# Side-chain recognition between a nanobody and a YetF domain

The target is a YetF domain-containing protein from Bacillales: MPSKGVSVPVTLIRDGEVLWEEIIDMGFNESLLKSQLNTQNIIDYKDVFIAEWLQGDGLFLQLFKN

The starting nanobody, numbered sequentially like the target: QVQLVESGGGLVQAGGSLRLSCAASGITLSTGPVGWYRQAPGKERELVAGIASYDGYTYYADSVKGRFTISRDNAKNTVYLQMNSLKPEDTAVYYCAAQKRSSPIRNYWGQGTQVTVSS

This is the structural model for those sequences.
């Protein structure tokens, strides 16, 4: 688990760009990231202003259009 | 339980300023990203400014860069949008949106506050 599990979220997407170092450091991969976004009907990373992962709570995000 | 209340809208002349507030109850605004969105008649609701939960990273739409500032007061559980140098094209209903920890992942929205900028 990420060393940041004490309420500090990990940024996975910022300004429509995936932060692949963070994905890898968490032990995620692209398939898992896509799975998480799909639960919110998001197909294109470019639609995401920010996506943050908080251990125990999951993915939090805001979109450029909603 | 969850309530987001926008305030601070109104009628203002072009070049003027307004400060919008988004006060939250039943949800802690510092735990997730918060967005200010606006919707003009016949348009999609679009993100105008956003603020990250952790490092305070901010986003501004190109149309408002340099004029609008998003900020957060964690002690008051409130997010603000300072709007300067307002233009008629900023006329819209402004909404804040946030997500609640340990709920299904989706935004909670306020009722919106009308901003009307006259020339």
């Amino acid at each position: 688990m990420p060393s940041k599990g004490v309420s500090v979220p990990v940024t996975l997407i910022r300004d429509g760009e995936v932060l692949w170092e963070e994905i890898i450091d968490m032990g995620f991969n692209e398939s898992l990231l896509k799975s998480q976004l799909n639960t919110q009907n998001i197909i294109d990373y470019k639609d995401v202003f920010i996506a943050e992962w908080l251990q125990g709570d999951g993915l939090f995000l805001q979109l450029f259009k909603n | 339980q969850v309530q987001l209340v926008e305030s601070g809208g109104g009628l203002v002349q072009a070049g003027g300023s307004l400060r919008l507030s988004c006060a939250a109850s039943g949800i802690t605004l510092s735990t997730g990203p918060v967005g200010w969105y606006r919707q003009a008649p016949g348009k999609e609701r679009e993100l105008v400014a956003g603020i990250a939960s952790y490092d305070g990273y901010t986003y501004y739409a190109d149309s408002v860069k340099g004029r609008f500032t998003i900020s957060r007061d964690n002690a008051k559980n409130t997010v603000y949008l300072q709007m300067n140098s307002l233009k008629p094209e900023d006329t819209a209903v402004y909404y804040c949106a946030a997500q609640k920890r340990s709920s299904p992942i989706r935004n909670y929205w306020g009722q919106g506050t009308q901003v009307t900028v006259s020339s």

All structures and outcomes here are computed rather than measured, and real binding may differ.

## CDR2, CDR3 and the target's polar groups

The first candidate, S53L+Y57Q+N107G, underperforms the starting design in silico. Binder L53 packs against target P9 and F60, but gives up the serine's side-chain hydrogen bond to E52. Q57 only grazes target R14, whereas the tyrosine lay against R14 and F49 and hydrogen-bonded to D15. G107 drops a hydrogen bond to target Q62. The pose also shifts, weakening binder P33's hold, so no single cause can be identified.

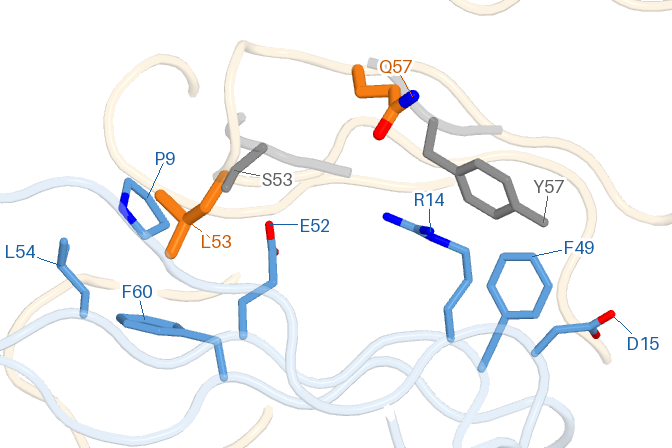
S53L and Y57Q near target P9, R14, D15, F49 and E52, with old side chains gray, new ones orange and target residues blue. Throughout, dashed lines are the polar contacts of just the one model drawn; the text goes by what most predictions agree on, which may be fewer bonds.

D55F+R101M is a predicted loss. Binder D55 and R101 form salt bridges with target R14 and D57, respectively, and the uncharged replacements keep neither. F55 finds target V8 instead, while M101 hardly reaches F60. This small amount of nonpolar contact appears to be poor compensation for two charge pairs.

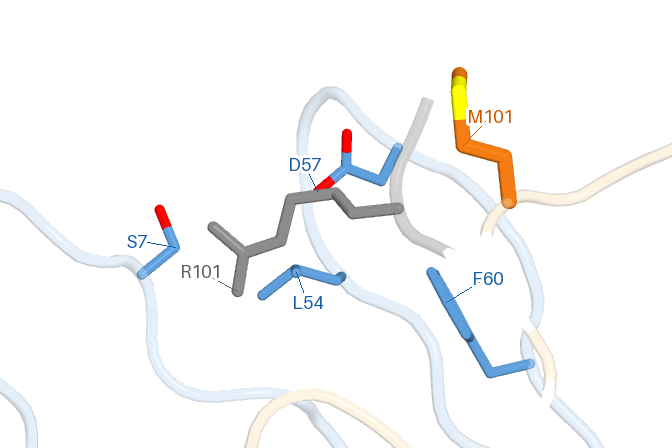
R101M beside target L54, D57 and F60.

I51A+Y57L+I105R comes out far behind in the prediction, with no reliable pose in which to read new contacts. Binder I51 scarcely touched the target, but Y57 engaged target R14, D15 and F49, and I105 rested on Q40 and L59. Leucine cannot supply the tyrosine's hydrogen bond, and arginine brings charge to an uncharged patch. Either could contribute.

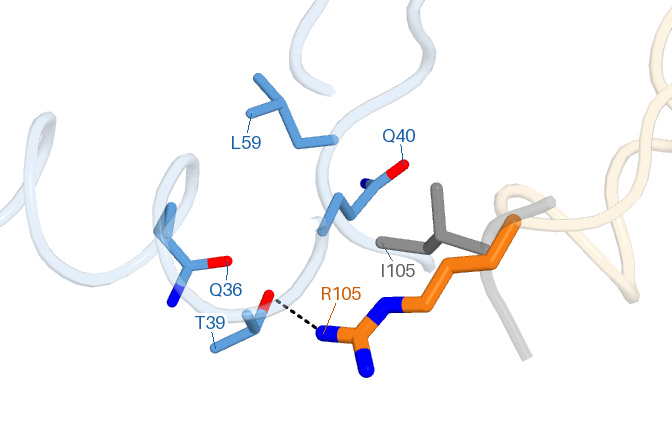
I105R near target Q40 and L59.

G32K+G50R+A52M is computed to be strongly unfavorable, and its placement is uncertain. The original small residues lie just within reach of target F49, I50 and E52. Long side chains may find no room there, and replacing glycines also restricts the binder's backbone.

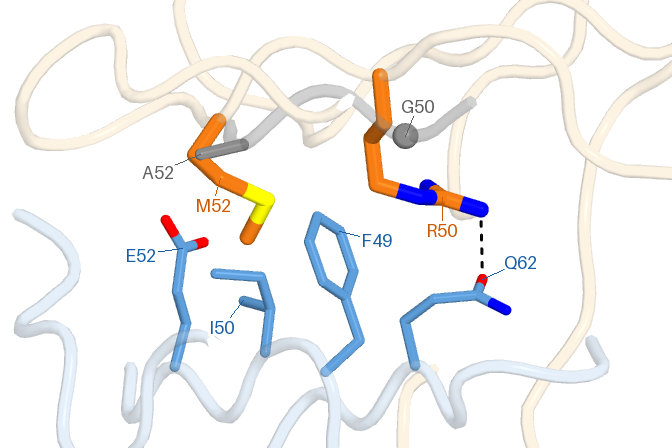
A52M and G50R near target F49, I50 and E52.

S103R+I105T outperforms the starting design in silico and becomes the running best. Binder residue 103 has no lasting target contact as serine or arginine, and T105 touches target Q40 and L59 more lightly than isoleucine did. The contacts do not explain the gain.

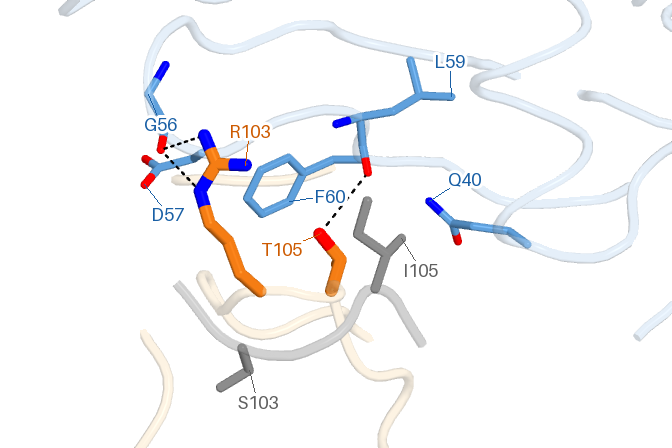
I105T and S103R near target Q40, D57 and L59.

## Around target F49

Y57L+T105P brings a large predicted loss and leaves no dependable pose. Leucine removes the ring that lay against target R14, D15 and F49, along with its hydrogen bond to D15. Both candidates containing Y57L fare very poorly, which casts suspicion on it, although proline could also distort CDR3.

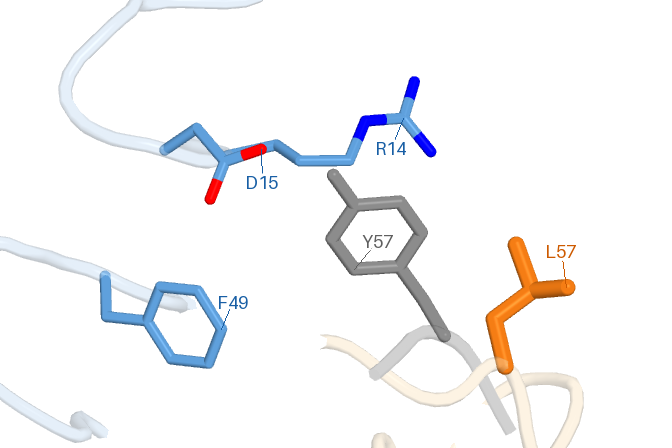
Y57L beside target R14, D15 and F49.

G50Y+I51F+T105I underperforms severely in silico, and the binder cannot be placed with confidence. T105I merely restores a residue the starting design accommodated. The likelier problem is the pair of rings at binder positions 50 and 51, where glycine and isoleucine only brushed target F49. They may crowd the interface or the nanobody itself.

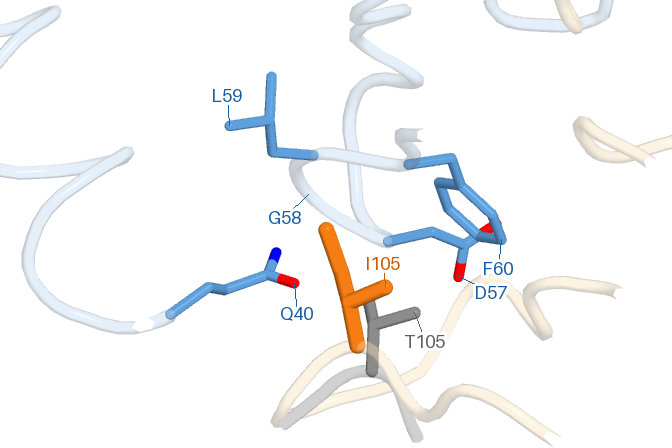
T105I near target Q40 and L59, with the variant laid onto the earlier design's pose.

## The target strands at E52 and Q62

V34I+Y54K+A97S is computed to be favorable, and all three edits enter the running best. Binder K54 keeps the tyrosine's packing on target P9, loses that on V8 and adds a backbone hydrogen bond to E52. I34 still just skims target Q62, and S97 retains the backbone hydrogen bond to it. Elsewhere, binder A52 settles against target I50 and binder Q99 hydrogen-bonds to target Q40, while binder S53 loses its side-chain bond to E52. The gain may reflect better seating overall.

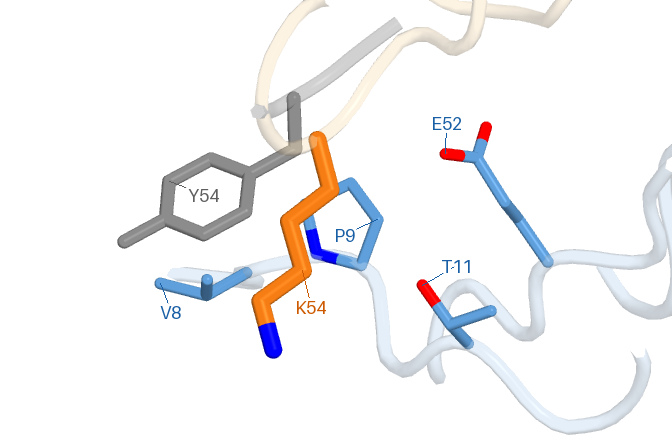
Y54K near target V8, P9 and E52.

## Aromatic contacts and the CDR3 loop

Y59H+R106T+N107P comes out about level with the running best in the prediction and is not kept. Binder H59 packs against target F49 and F64 as tyrosine did, suggesting that a smaller ring suffices. Binder positions 106 and 107 make no persistent contact before or after. Binder R101 gains packing on target L54, while Q99 loses its hydrogen bond to Q40.

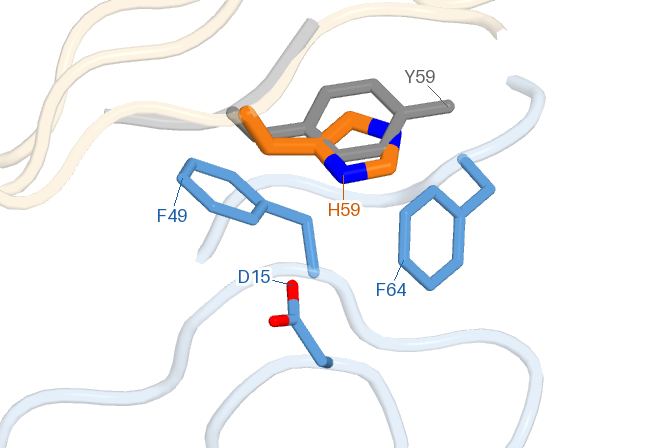
Y59H beside target F49 and F64.

R101V+N107P is a large predicted loss. Binder R101 packed against target D57 and formed a salt bridge with it, whereas the short, neutral valine holds no steady contact. Position 107 stays out of contact. Since N107P also appeared in the preceding, neutral candidate, losing the arginine is the probable cause.

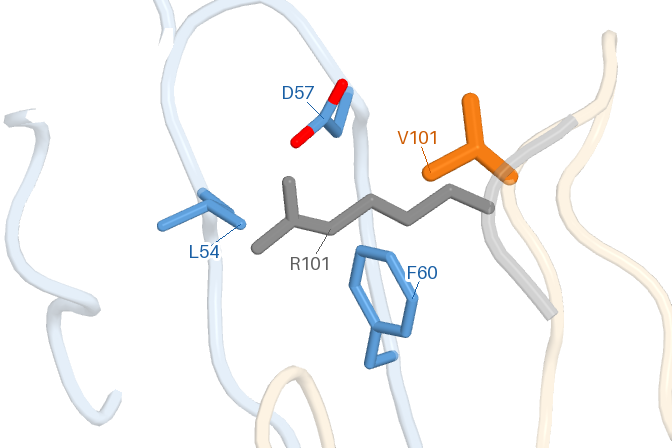
R101V near target L54, D57 and F60.

With I51L+Y57W+R103Y, the design comes out behind in the prediction. Binder W57 preserves packing on target R14, D15 and F49 but loses the hydrogen bond to D15. L51 remains marginal to the interface and Y103 makes no lasting contact, while binder S53 regains its side-chain bond to target E52. A ring at 57 may need a well-placed polar group too, though the edits are not separated.

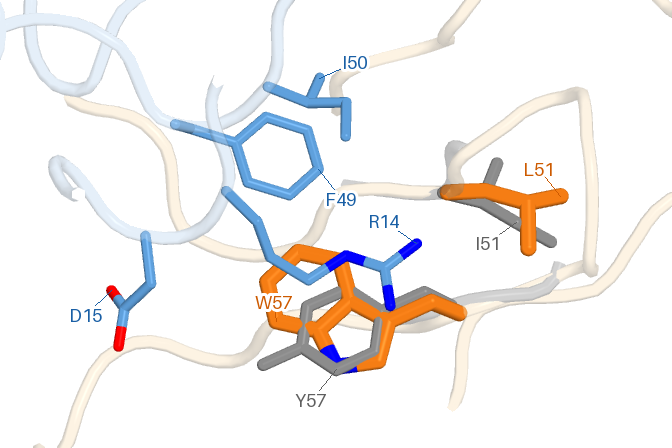
Y57W and I51L near target R14, D15, F49 and I50.

Y57H+Y59H+S102R yields a predicted gain and becomes the running best. Binder H57 keeps both the packing on target R14, D15 and F49 and the hydrogen bond to D15, and H59 stays against F49 and F64. Where serine had no steady contact, R102 makes a backbone hydrogen bond to target D57. Binder R101 adds packing on target L54, although P33 loses L61. Y59H was already part of a neutral candidate, so the other two edits are the likelier contributors.

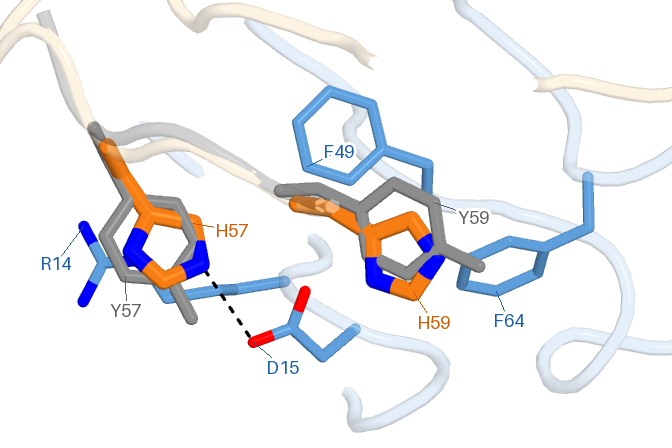
Y57H and Y59H beside target R14, D15, F49 and F64.

## The target surface around F60

T28V+P33V is computed to be highly unfavorable and gives no trustworthy pose. Binder T28 had no stable contact, but P33 packed against target I50, F60 and Q62 and made a backbone hydrogen bond to Q62. Valine is also nonpolar, so proline's shape and rigidity may be what suits this site.

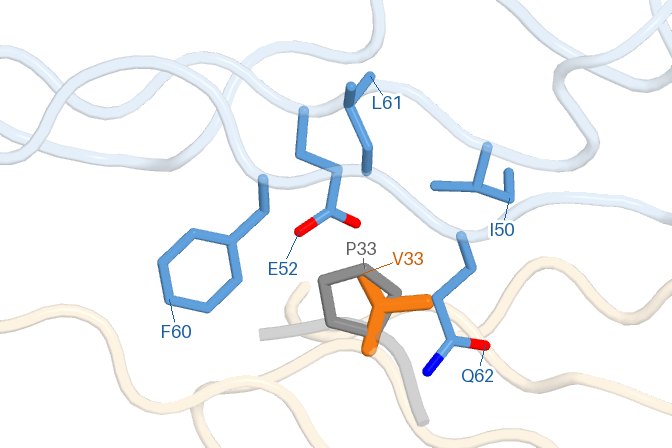
P33V near target I50, F60 and Q62.

D55I+Q99G+R101V falls far behind in the prediction. Binder I55 and V101 lose the salt bridges to target R14 and D57 and find no steady replacement contacts. G99 gives up glutamine's packing on target F60 and L61 and its hydrogen bonds to Q40 and the L61 backbone. Binder K54 also lets go of target P9 and E52. New contacts from binder P33, S53 and N107 do not appear to compensate.

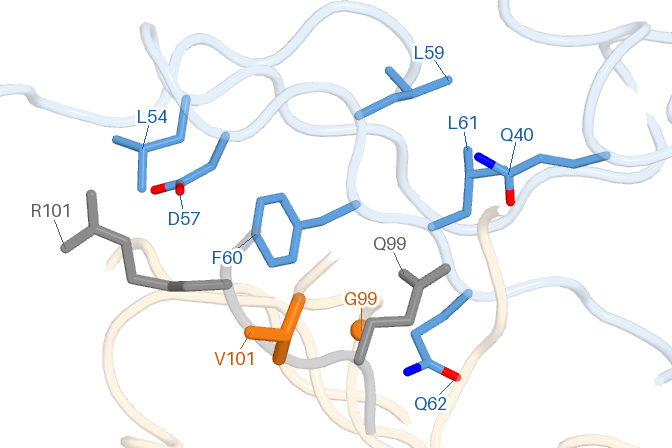
Q99G and R101V near target Q40, D57, F60 and L61.

G50L+I51L+R101Y underperforms by a wide margin in silico, leaving the pose unresolved. Tyrosine cannot reproduce binder R101's salt bridge to target D57, and leucine adds bulk at binder position 50, beside target F49. Both changes echo earlier losses, while I51L alters a residue with little target contact.

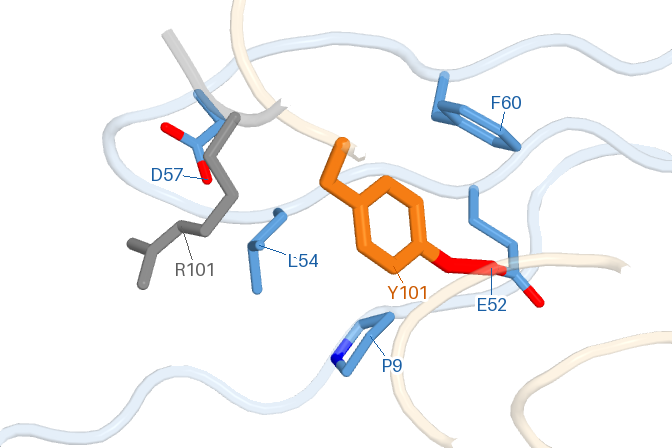
R101Y near target L54, D57 and F60.

S53I+D55I+Q99G is computed to be unfavorable. Binder I53 loses the backbone hydrogen bond to target E52, as does neighboring K54. I55 trades its salt bridge for packing on target T11 and R14, and G99 again barely reaches F60 and Q62. The loss is smaller than with D55I+Q99G+R101V, consistent with a benefit from retaining R101.

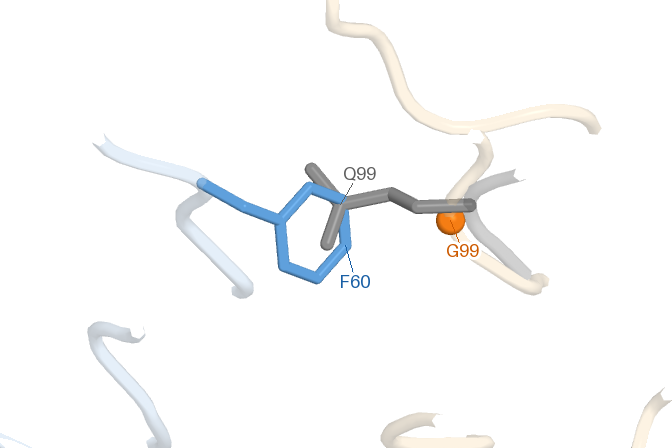
Q99G beside target F60, with the old binder laid onto the new pose.

## Binder positions 34 and 57

I34V+H57Y, which restores two starting residues, is a predicted loss. Binder V34 grazes target Q62 as isoleucine did, and Y57 makes the same contacts as histidine with target R14, D15 and F49. Only binder R101's packing on target L54 disappears, so the contacts offer little explanation.

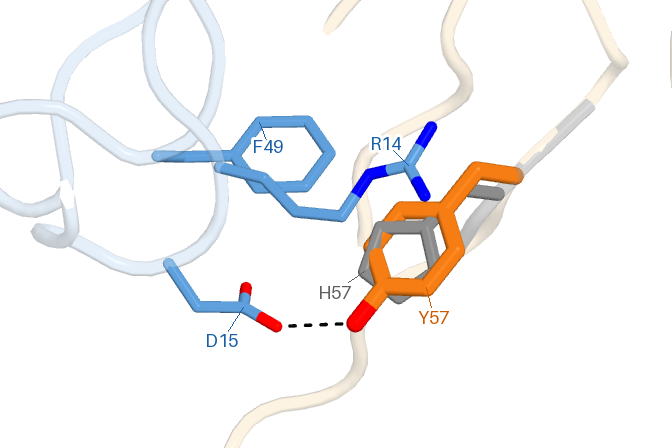
H57Y beside target R14, D15 and F49.

## What the target asks of a binder

The best design overall carries V34I+Y54K+Y57H+Y59H+A97S+S102R+S103R+I105T. It comes out far ahead of the start in the prediction, with a confidently modelled interface.

Its sequence is: QVQLVESGGGLVQAGGSLRLSCAASGITLSTGPIGWYRQAPGKERELVAGIASKDGHTHYADSVKGRFTISRDNAKNTVYLQMNSLKPEDTAVYYCSAQKRRRPTRNYWGQGTQVTVSS

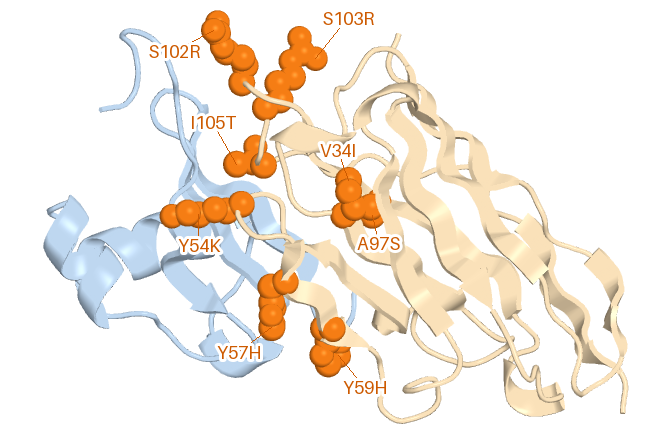
The final complex, with the target pale blue, the binder pale orange and side chains that differ from the start as orange spheres.

The predictions favor a binder that complements two opposite charges, with aspartate at 55 for target R14 and, more clearly, arginine at 101 for target D57. They favor a ring at 57 that packs on target R14 and F49 while hydrogen-bonding to D15, as histidine and tyrosine do. Either of those rings also suits position 59, against target F49 and F64.

The modelled interface further relies on binder P33 against target I50, F60 and Q62, and on binder Q99 against target Q40, F60 and L61. Backbone hydrogen bonds join binder 53 and 54 to target E52, 97 to Q62, and 102 to D57. Framework residues Y37, E44, R45, L47 and W109 hold the target's end from Q62 to N66, but no candidate tests them.

Though drawn from combined edits, the predictions argue against bulk at binder positions 32, 50 and 52, against replacing P33 or Q99, and against exchanging the polar contacts at 53, 55, 57 and 101 for hydrophobic surface.